Interviewer: The target is the cold shock DNA binding protein CspA from Methylobacteriaceae: MATGTVKWFNETKGYGFIQPDNGGKDVFVHISAVERAGLRDLAEGQKVTYEVEIDRKSGKESAGQLQVA

The starting antibody Fv is: VH: EVQLVESGGGLVQPGGSLRLSCAASGFTFRFYDMNWVRQAPGKGLEWVGEINDESYGYTTHYAESVKGRFTISRDDSKNSLYLQMNSLKTEDTAVYYCAREEGFYSLSPNAKYTKEPWGQGTTVTVSS VL: DIVMTQTPLSLSVTPGQPASISCKSSQSLLFQYNIYTLNWVLQKPGQSPQRLIYEASKLVSGVPDRFSGSGSGTDFTLKISRVEAEDVGVYYCMQDLTLKTFGQGTKLEIK

A model of the two together, with the target as the first chain:
Amino acid sequence: MATGTVKWFNETKGYGFIQPDNGGKDVFVHISAVERAGLRDLAEGQKVTYEVEIDRKSGKESAGQLQVA
Amino acid sequence: EVQLVESGGGLVQPGGSLRLSCAASGFTFRFYDMNWVRQAPGKGLEWVGEINDESYGYTTHYAESVKGRFTISRDDSKNSLYLQMNSLKTEDTAVYYCAREEGFYSLSPNAKYTKEPWGQGTTVTVSS
Amino acid sequence: DIVMTQTPLSLSVTPGQPASISCKSSQSLLFQYNIYTLNWVLQKPGQSPQRLIYEASKLVSGVPDRFSGSGSGTDFTLKISRVEAEDVGVYYCMQDLTLKTFGQGTKLEIK
């Protein structure tokens, strides 16, 4: 389980980024992960917990299992 | 309240054409890949094909048994998935289901997966 | 195409007894990070299919924990620790590493 802060999220584009609390590269978050968490959107500055997921098609890491802190 | 509802099935002669629809609700349709799966009477499940979402350019893939005869399309403004079936054969007789694709794999041993949404199916009968 | 082979194709079980279904793929289903893209799908009589297990061993929310999946590489197993009447139906393994391929199905019946 990781923690971070929403850097930005664009509902129209359907994705955004989370800045990890422990440093490192920003973590991609797709709107499908937001919807699975029962959330409509994410706001800049929002604190979240997440787990790393792997996009099936690209093999790239993304945030899932989101919870608002 | 995620729902998928197929329609457009019916009786058609060999060589004929039919267009199936799948109406989606309860999720942001344009961001999900979609699949068609069929089941012939008394037989097992067979994947028919998929269509990717906008971010992957709406790319389609098909099972060999239908390639060249079937075309999957979508209209994101109408939350609808389509299957155009041409040059139909008796072996295409089946119940056709649409299903939403889960697009991720989890690294967490405790990850929870939600129910995969499937429609109730629509029946296609290809017979003289 | 990746061929999926199930055994047995039919299973008759007394309620309360365990059941085990084997699935073998024609090639490894390893994606990355020890993730095996093997799924178990149940079709109850008169119903649409429903997925029970993702990634060989991860249960879908709401599936009873008497269901478990295991395996790696090309060999996978679905187990039901104590079969109940509601478990009747046809069980399919399905790979989604490249395209999608279902096994032949295993019909589970109560004896």

Where do they meet?

Designer: Heavy CDR3 runs along the target from Val52 to Arg56, pairing backbone with backbone, while light CDR1 covers target Ile54. Heavy CDR1 reaches target Lys13 and the helix bearing Glu35. Numbering is sequential along each chain. All structures and outcomes here are computed, and none comes from a binding measurement.

Interviewer: Each round mutates the incumbent, the best design so far. What does heavy Lys112Glu do?

Designer: It ranks lower. The lysine's backbone hydrogen-bonds to target Gln65, while the mutant has no reliable pose. Glutamate keeps that backbone, so this contact alone doesn't explain the result.

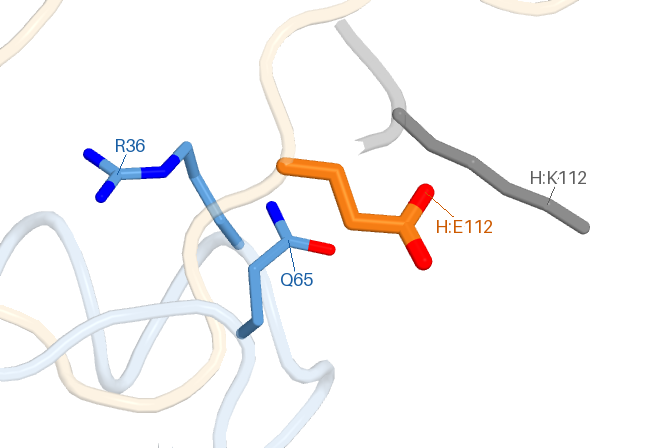
Heavy Lys112Glu is overlaid on the earlier pose near target Arg36 and Gln65, with the old side chain gray, the new one orange and target residues blue. Throughout, dashed lines are the polar contacts of just the one model drawn; a bond that most other predictions lack is treated as absent in the text.

Interviewer: And light Tyr33Thr?

Designer: It is predicted to be damaging. This CDR1 tyrosine rests against target Ile54, and threonine may be too short to replace it, though the mutant's placement is uncertain.

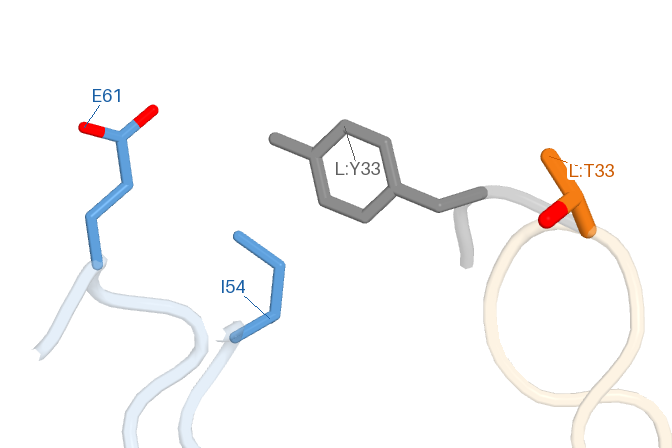
Light Tyr33Thr is shown with target Ile54 and Glu61.

Interviewer: What about light Tyr33Ile?

Designer: That also ranks lower, with no dependable pose. Isoleucine is hydrophobic, so greasiness alone seems insufficient beside target Ile54. The ring's reach and flat face may matter.

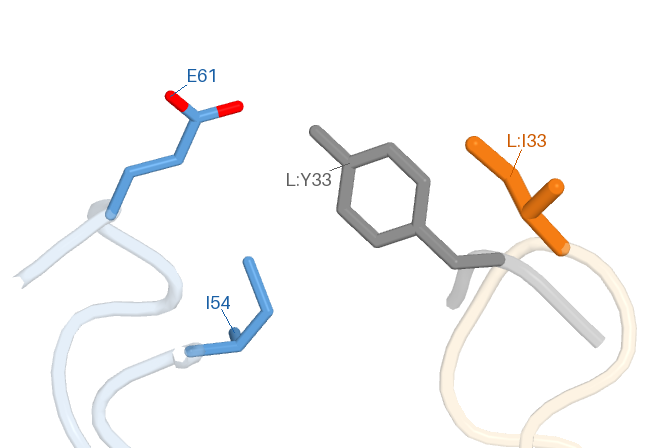
Light Tyr33Ile is overlaid on the earlier pose near target Ile54 and Glu61.

Interviewer: How does heavy Phe104Tyr fare with light Tyr33Ser?

Designer: The result is expected to be a weaker binder. Heavy Phe104, in CDR3, lies against target Arg36 and Glu53. It gains a hydroxyl while the light chain loses its tyrosine beside target Ile54. The pose becomes uncertain, and neither mutation can be blamed alone.

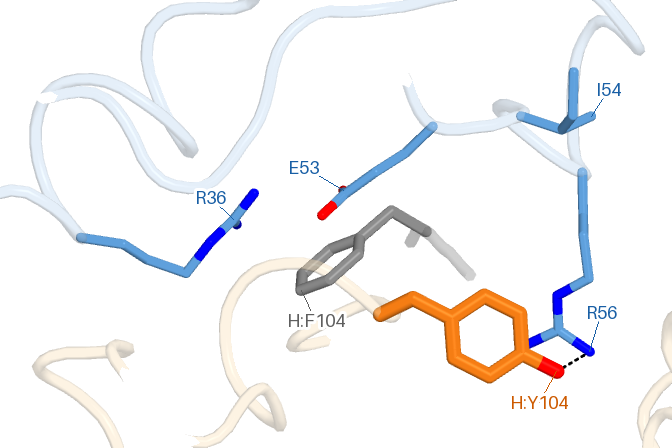
Heavy Phe104Tyr is shown with target Arg36, Glu53, Ile54 and Arg56.

Interviewer: And heavy Tyr32His with heavy Ser106Asn?

Designer: The pair ranks lower. The CDR1 tyrosine meets target Ser32 and hydrogen-bonds to target Glu35, whereas the CDR3 serine only grazes target Val52 and Glu53. Histidine might fall short of the glutamate, but there are two mutations and no trustworthy pose to check.

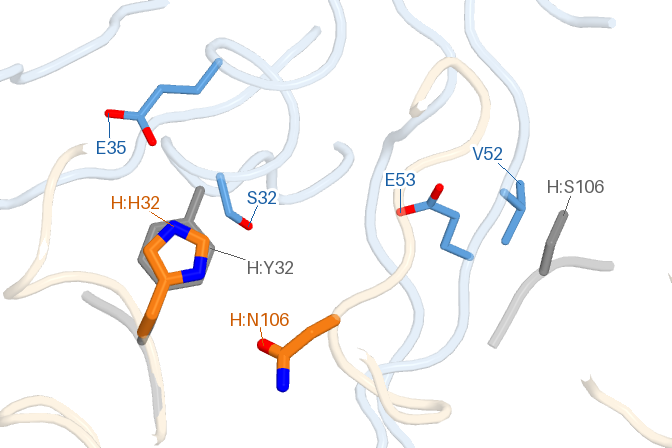
Heavy Tyr32His and Ser106Asn are overlaid on the earlier pose near target Ser32, Glu35, Val52 and Glu53.

Interviewer: What comes of heavy Glu101Gln?

Designer: A weaker binder is expected. This CDR3 glutamate only brushes target Arg56, but neutralizing it may remove a longer-range attraction. The mutant cannot be placed reliably.

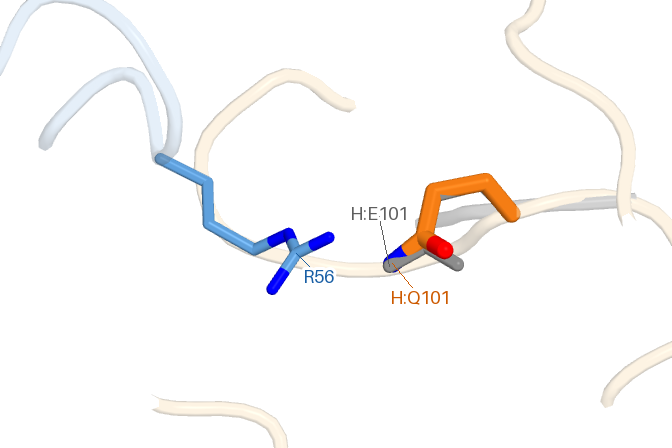
Heavy Glu101Gln is overlaid on the earlier pose near target Arg56.

Interviewer: And heavy Tyr105Asp?

Designer: It is predicted to be damaging. The tyrosine pairs its backbone with target Ile54 and leans on target Arg56. Aspartate offers a complementary charge yet yields no settled pose, suggesting that the ring's surface is more useful here.

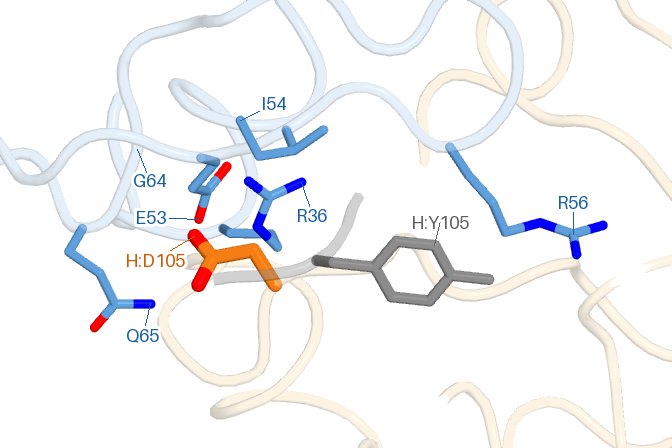
Heavy Tyr105Asp is overlaid on the earlier pose near target residues including Ile54 and Arg56.

Interviewer: What about heavy Tyr32Asn?

Designer: It ranks lower, so the starting design remains the incumbent. The pose is unresolved, but asparagine is probably too short to reproduce tyrosine's contacts with target Ser32 and Glu35.

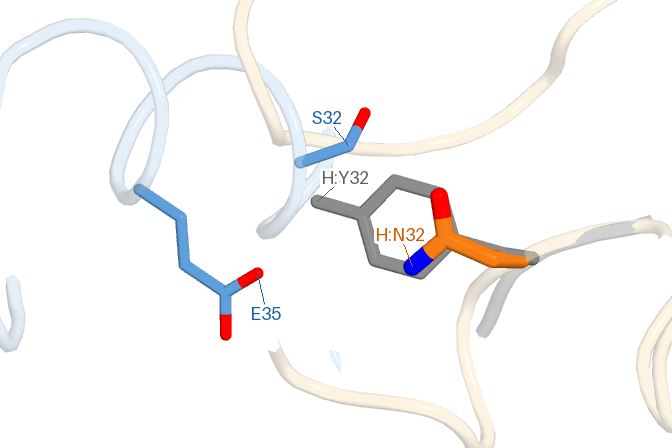
Heavy Tyr32Asn is overlaid on the earlier pose near target Ser32 and Glu35.

Interviewer: And heavy Thr114Tyr?

Designer: It ranks far higher and becomes the incumbent. The CDR3 threonine has no consistent target contact, and tyrosine merely skims target Arg36. That hardly explains so large a gain, although the ring might help support the loop.

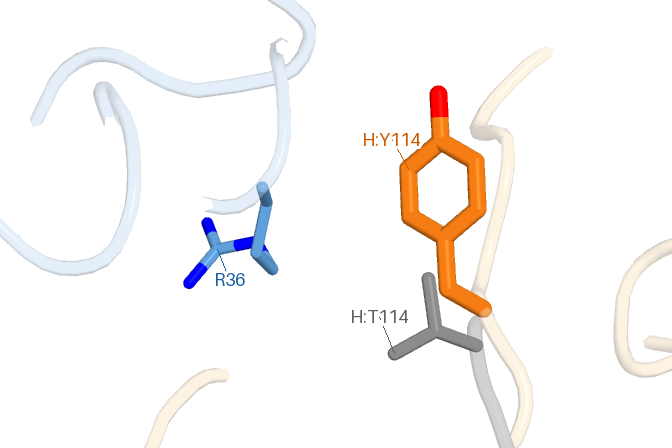
Heavy Thr114Tyr is shown with target Arg36.

Interviewer: What happens with heavy Asn52Asp plus light Asp96Asn?

Designer: They are predicted to be tolerated, ranking about level, and are not carried forward. In heavy CDR2, a faint contact with target Lys57 becomes a salt bridge. In light CDR3, a backbone hydrogen bond to target Arg56 fades to a touch. Heavy Glu102 also gains a salt bridge to target Arg36, and heavy Phe104 meets target Ile54 and Ser62. Gains and losses may cancel.

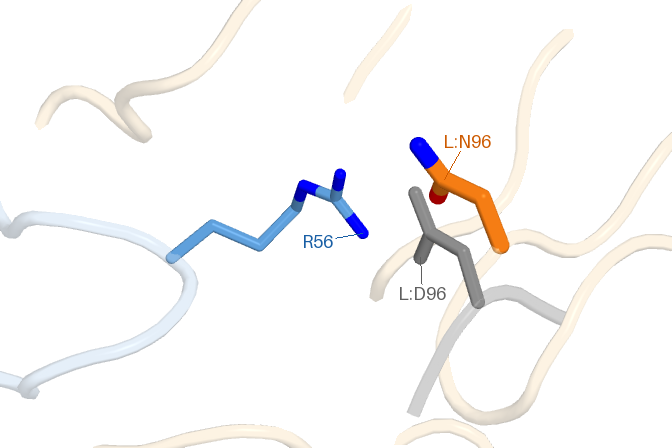
Light Asp96Asn is shown with target Arg56.

Interviewer: And heavy Gly103Leu with heavy Asn110Gly?

Designer: Together they are predicted to be advantageous, and both join the incumbent. Leucine keeps glycine's backbone pairing with target Arg56, while heavy position 110 has no lasting contact before or after. Heavy Glu102 gains a salt bridge to target Arg36 and a backbone hydrogen bond to target Arg56, and heavy Phe104 settles against target Ile54. Relocating a flexible glycine may improve the loop's shape, but the credit cannot be divided.

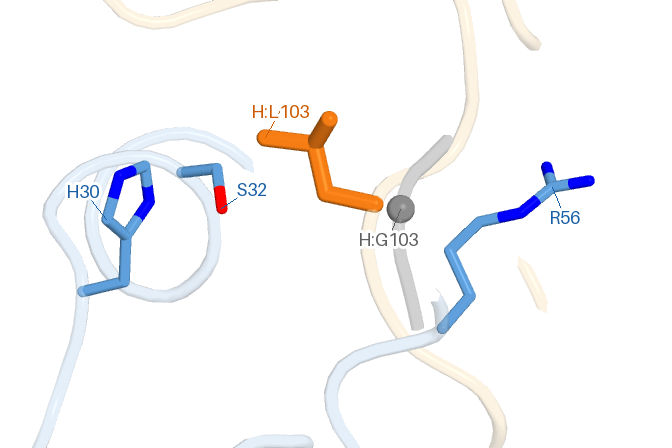
Heavy Gly103Leu is shown with target His30, Ser32 and Arg56.

Interviewer: How does heavy Tyr105Arg do?

Designer: It ranks far lower. The tyrosine now hydrogen-bonds to target Arg56 as well as lying against it. Arginine would bring like charges together, and no clear pose emerges. Since aspartate also ranks lower here, losing the ring is a plausible common cause.

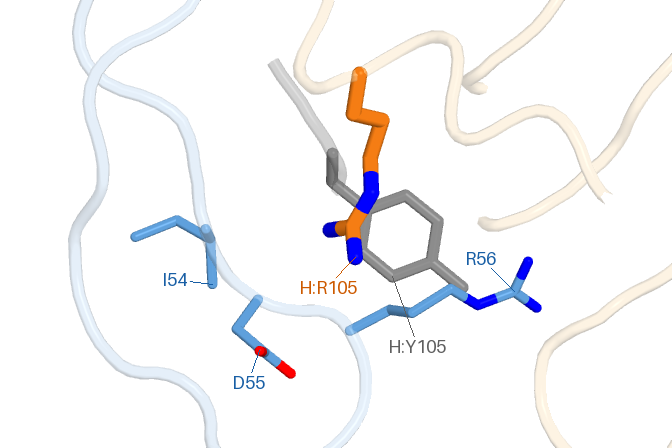
Heavy Tyr105Arg is overlaid on the earlier pose near target Ile54, Asp55 and Arg56.

Interviewer: What about heavy Phe31Tyr with heavy Glu102Gln?

Designer: That design is expected to be a weaker binder. Tyrosine preserves the ring's packing against target Lys13, Gly14 and Ile31, and adds a hydrogen bond to the backbone of target Thr12. Glutamine loses the salt bridge to target Arg36 and the backbone bond to target Arg56. Those losses may dominate, though this round doesn't isolate them.

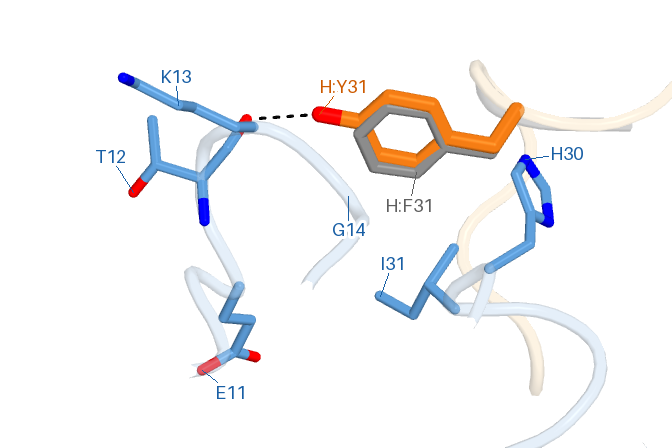
Heavy Phe31Tyr is shown with target residues including Thr12, Lys13, Gly14 and Ile31.

Interviewer: And heavy Phe31Asn with light Phe31Arg?

Designer: They are predicted to be severely damaging. Heavy Phe31 covers target Lys13, Gly14 and Ile31, and light Phe31 covers target Ile54 and Arg56. With both rings gone, the pose is unreliable. Lost packing, repulsion from target Arg56, or both could be responsible.

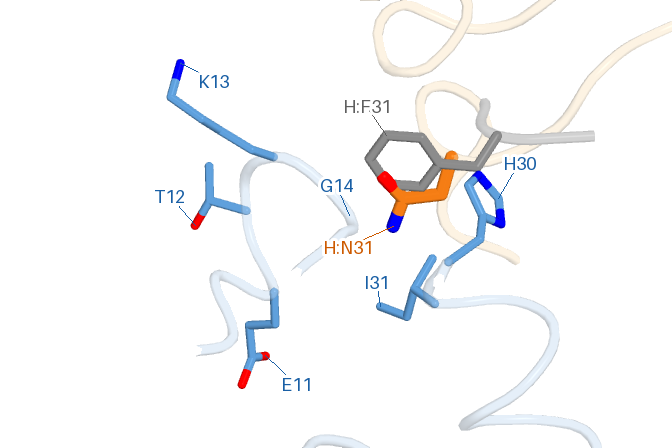
Heavy Phe31Asn is shown with target residues including Lys13, Gly14 and Ile31.

Interviewer: What does heavy Leu103Ile do?

Designer: It ranks far lower. The backbone pairing with target Arg56 survives, the new side chain meets target His30, and light Ile35 gains contact with target Ile54, so the contacts don't explain the drop. Branching closer to the backbone might strain the loop.

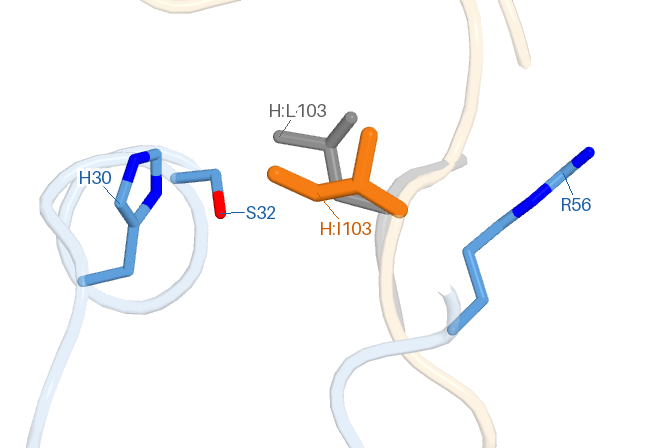
Heavy Leu103Ile is shown with target His30, Ser32 and Arg56.

Interviewer: And heavy Thr28Arg?

Designer: It is expected to be a stronger binder and becomes the incumbent. The CDR1 threonine hydrogen-bonds to target Glu35 through both backbone and side chain. Arginine keeps the backbone bond, forms salt bridges with target Glu11 and Glu35, and lies against both and target Ile31. It also hydrogen-bonds to the backbone of target Arg40. Its length and positive charge appear to suit this acidic patch.

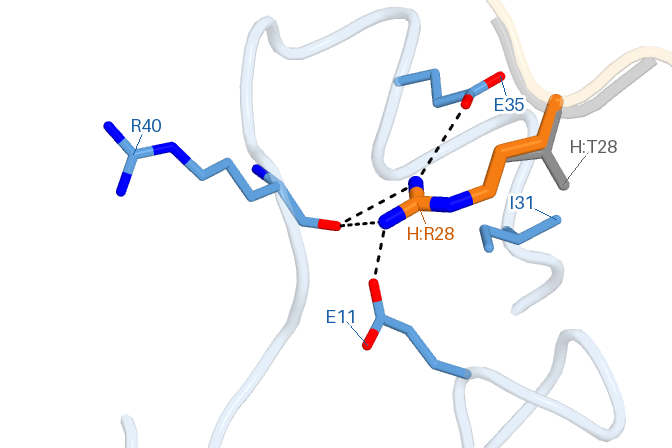
Heavy Thr28Arg is shown with target Glu11, Ile31, Glu35 and Arg40.

Interviewer: Which design ranks highest overall?

Designer: The one carrying heavy Thr28Arg, Gly103Leu, Asn110Gly and Thr114Tyr, with the light chain unchanged. It ranks far higher than the start, and its interface is confidently predicted.

Its sequence is: VH: EVQLVESGGGLVQPGGSLRLSCAASGFRFRFYDMNWVRQAPGKGLEWVGEINDESYGYTTHYAESVKGRFTISRDDSKNSLYLQMNSLKTEDTAVYYCAREELFYSLSPGAKYYKEPWGQGTTVTVSS VL: DIVMTQTPLSLSVTPGQPASISCKSSQSLLFQYNIYTLNWVLQKPGQSPQRLIYEASKLVSGVPDRFSGSGSGTDFTLKISRVEAEDVGVYYCMQDLTLKTFGQGTKLEIK

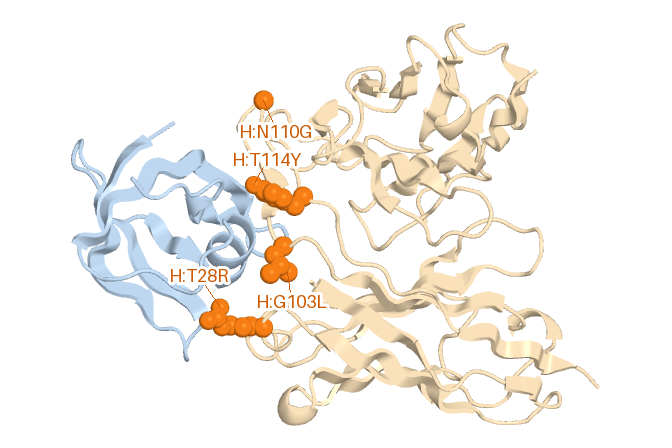
The whole final complex shows the target in pale blue and the binder in pale orange, with side chains that differ from the start as orange spheres.

Interviewer: What does this target want from a binder?

Designer: The predictions favor backbone pairing from heavy Leu103, Tyr105 and Leu107 to target Arg56, Ile54 and Val52. Around it they favor aromatic rings at heavy 31, 32, 104 and 105 and light 31, with single-mutation support for heavy 32 and 105. Tyrosine is also preferred at light 33 and heavy 114, although neither is a prominent contact in the final model.

Charges are best matched locally: heavy Arg28 for target Glu11 and Glu35, heavy Asp33 for target Lys57, and heavy Glu101, heavy Glu102 and light Asp96 around target Arg56. The predictions argue against trading those rings for small or charged side chains, neutralizing those CDR3 glutamates, reversing the charge at heavy 112, or placing isoleucine at heavy 103. Added contacts alone do not guarantee a higher rank.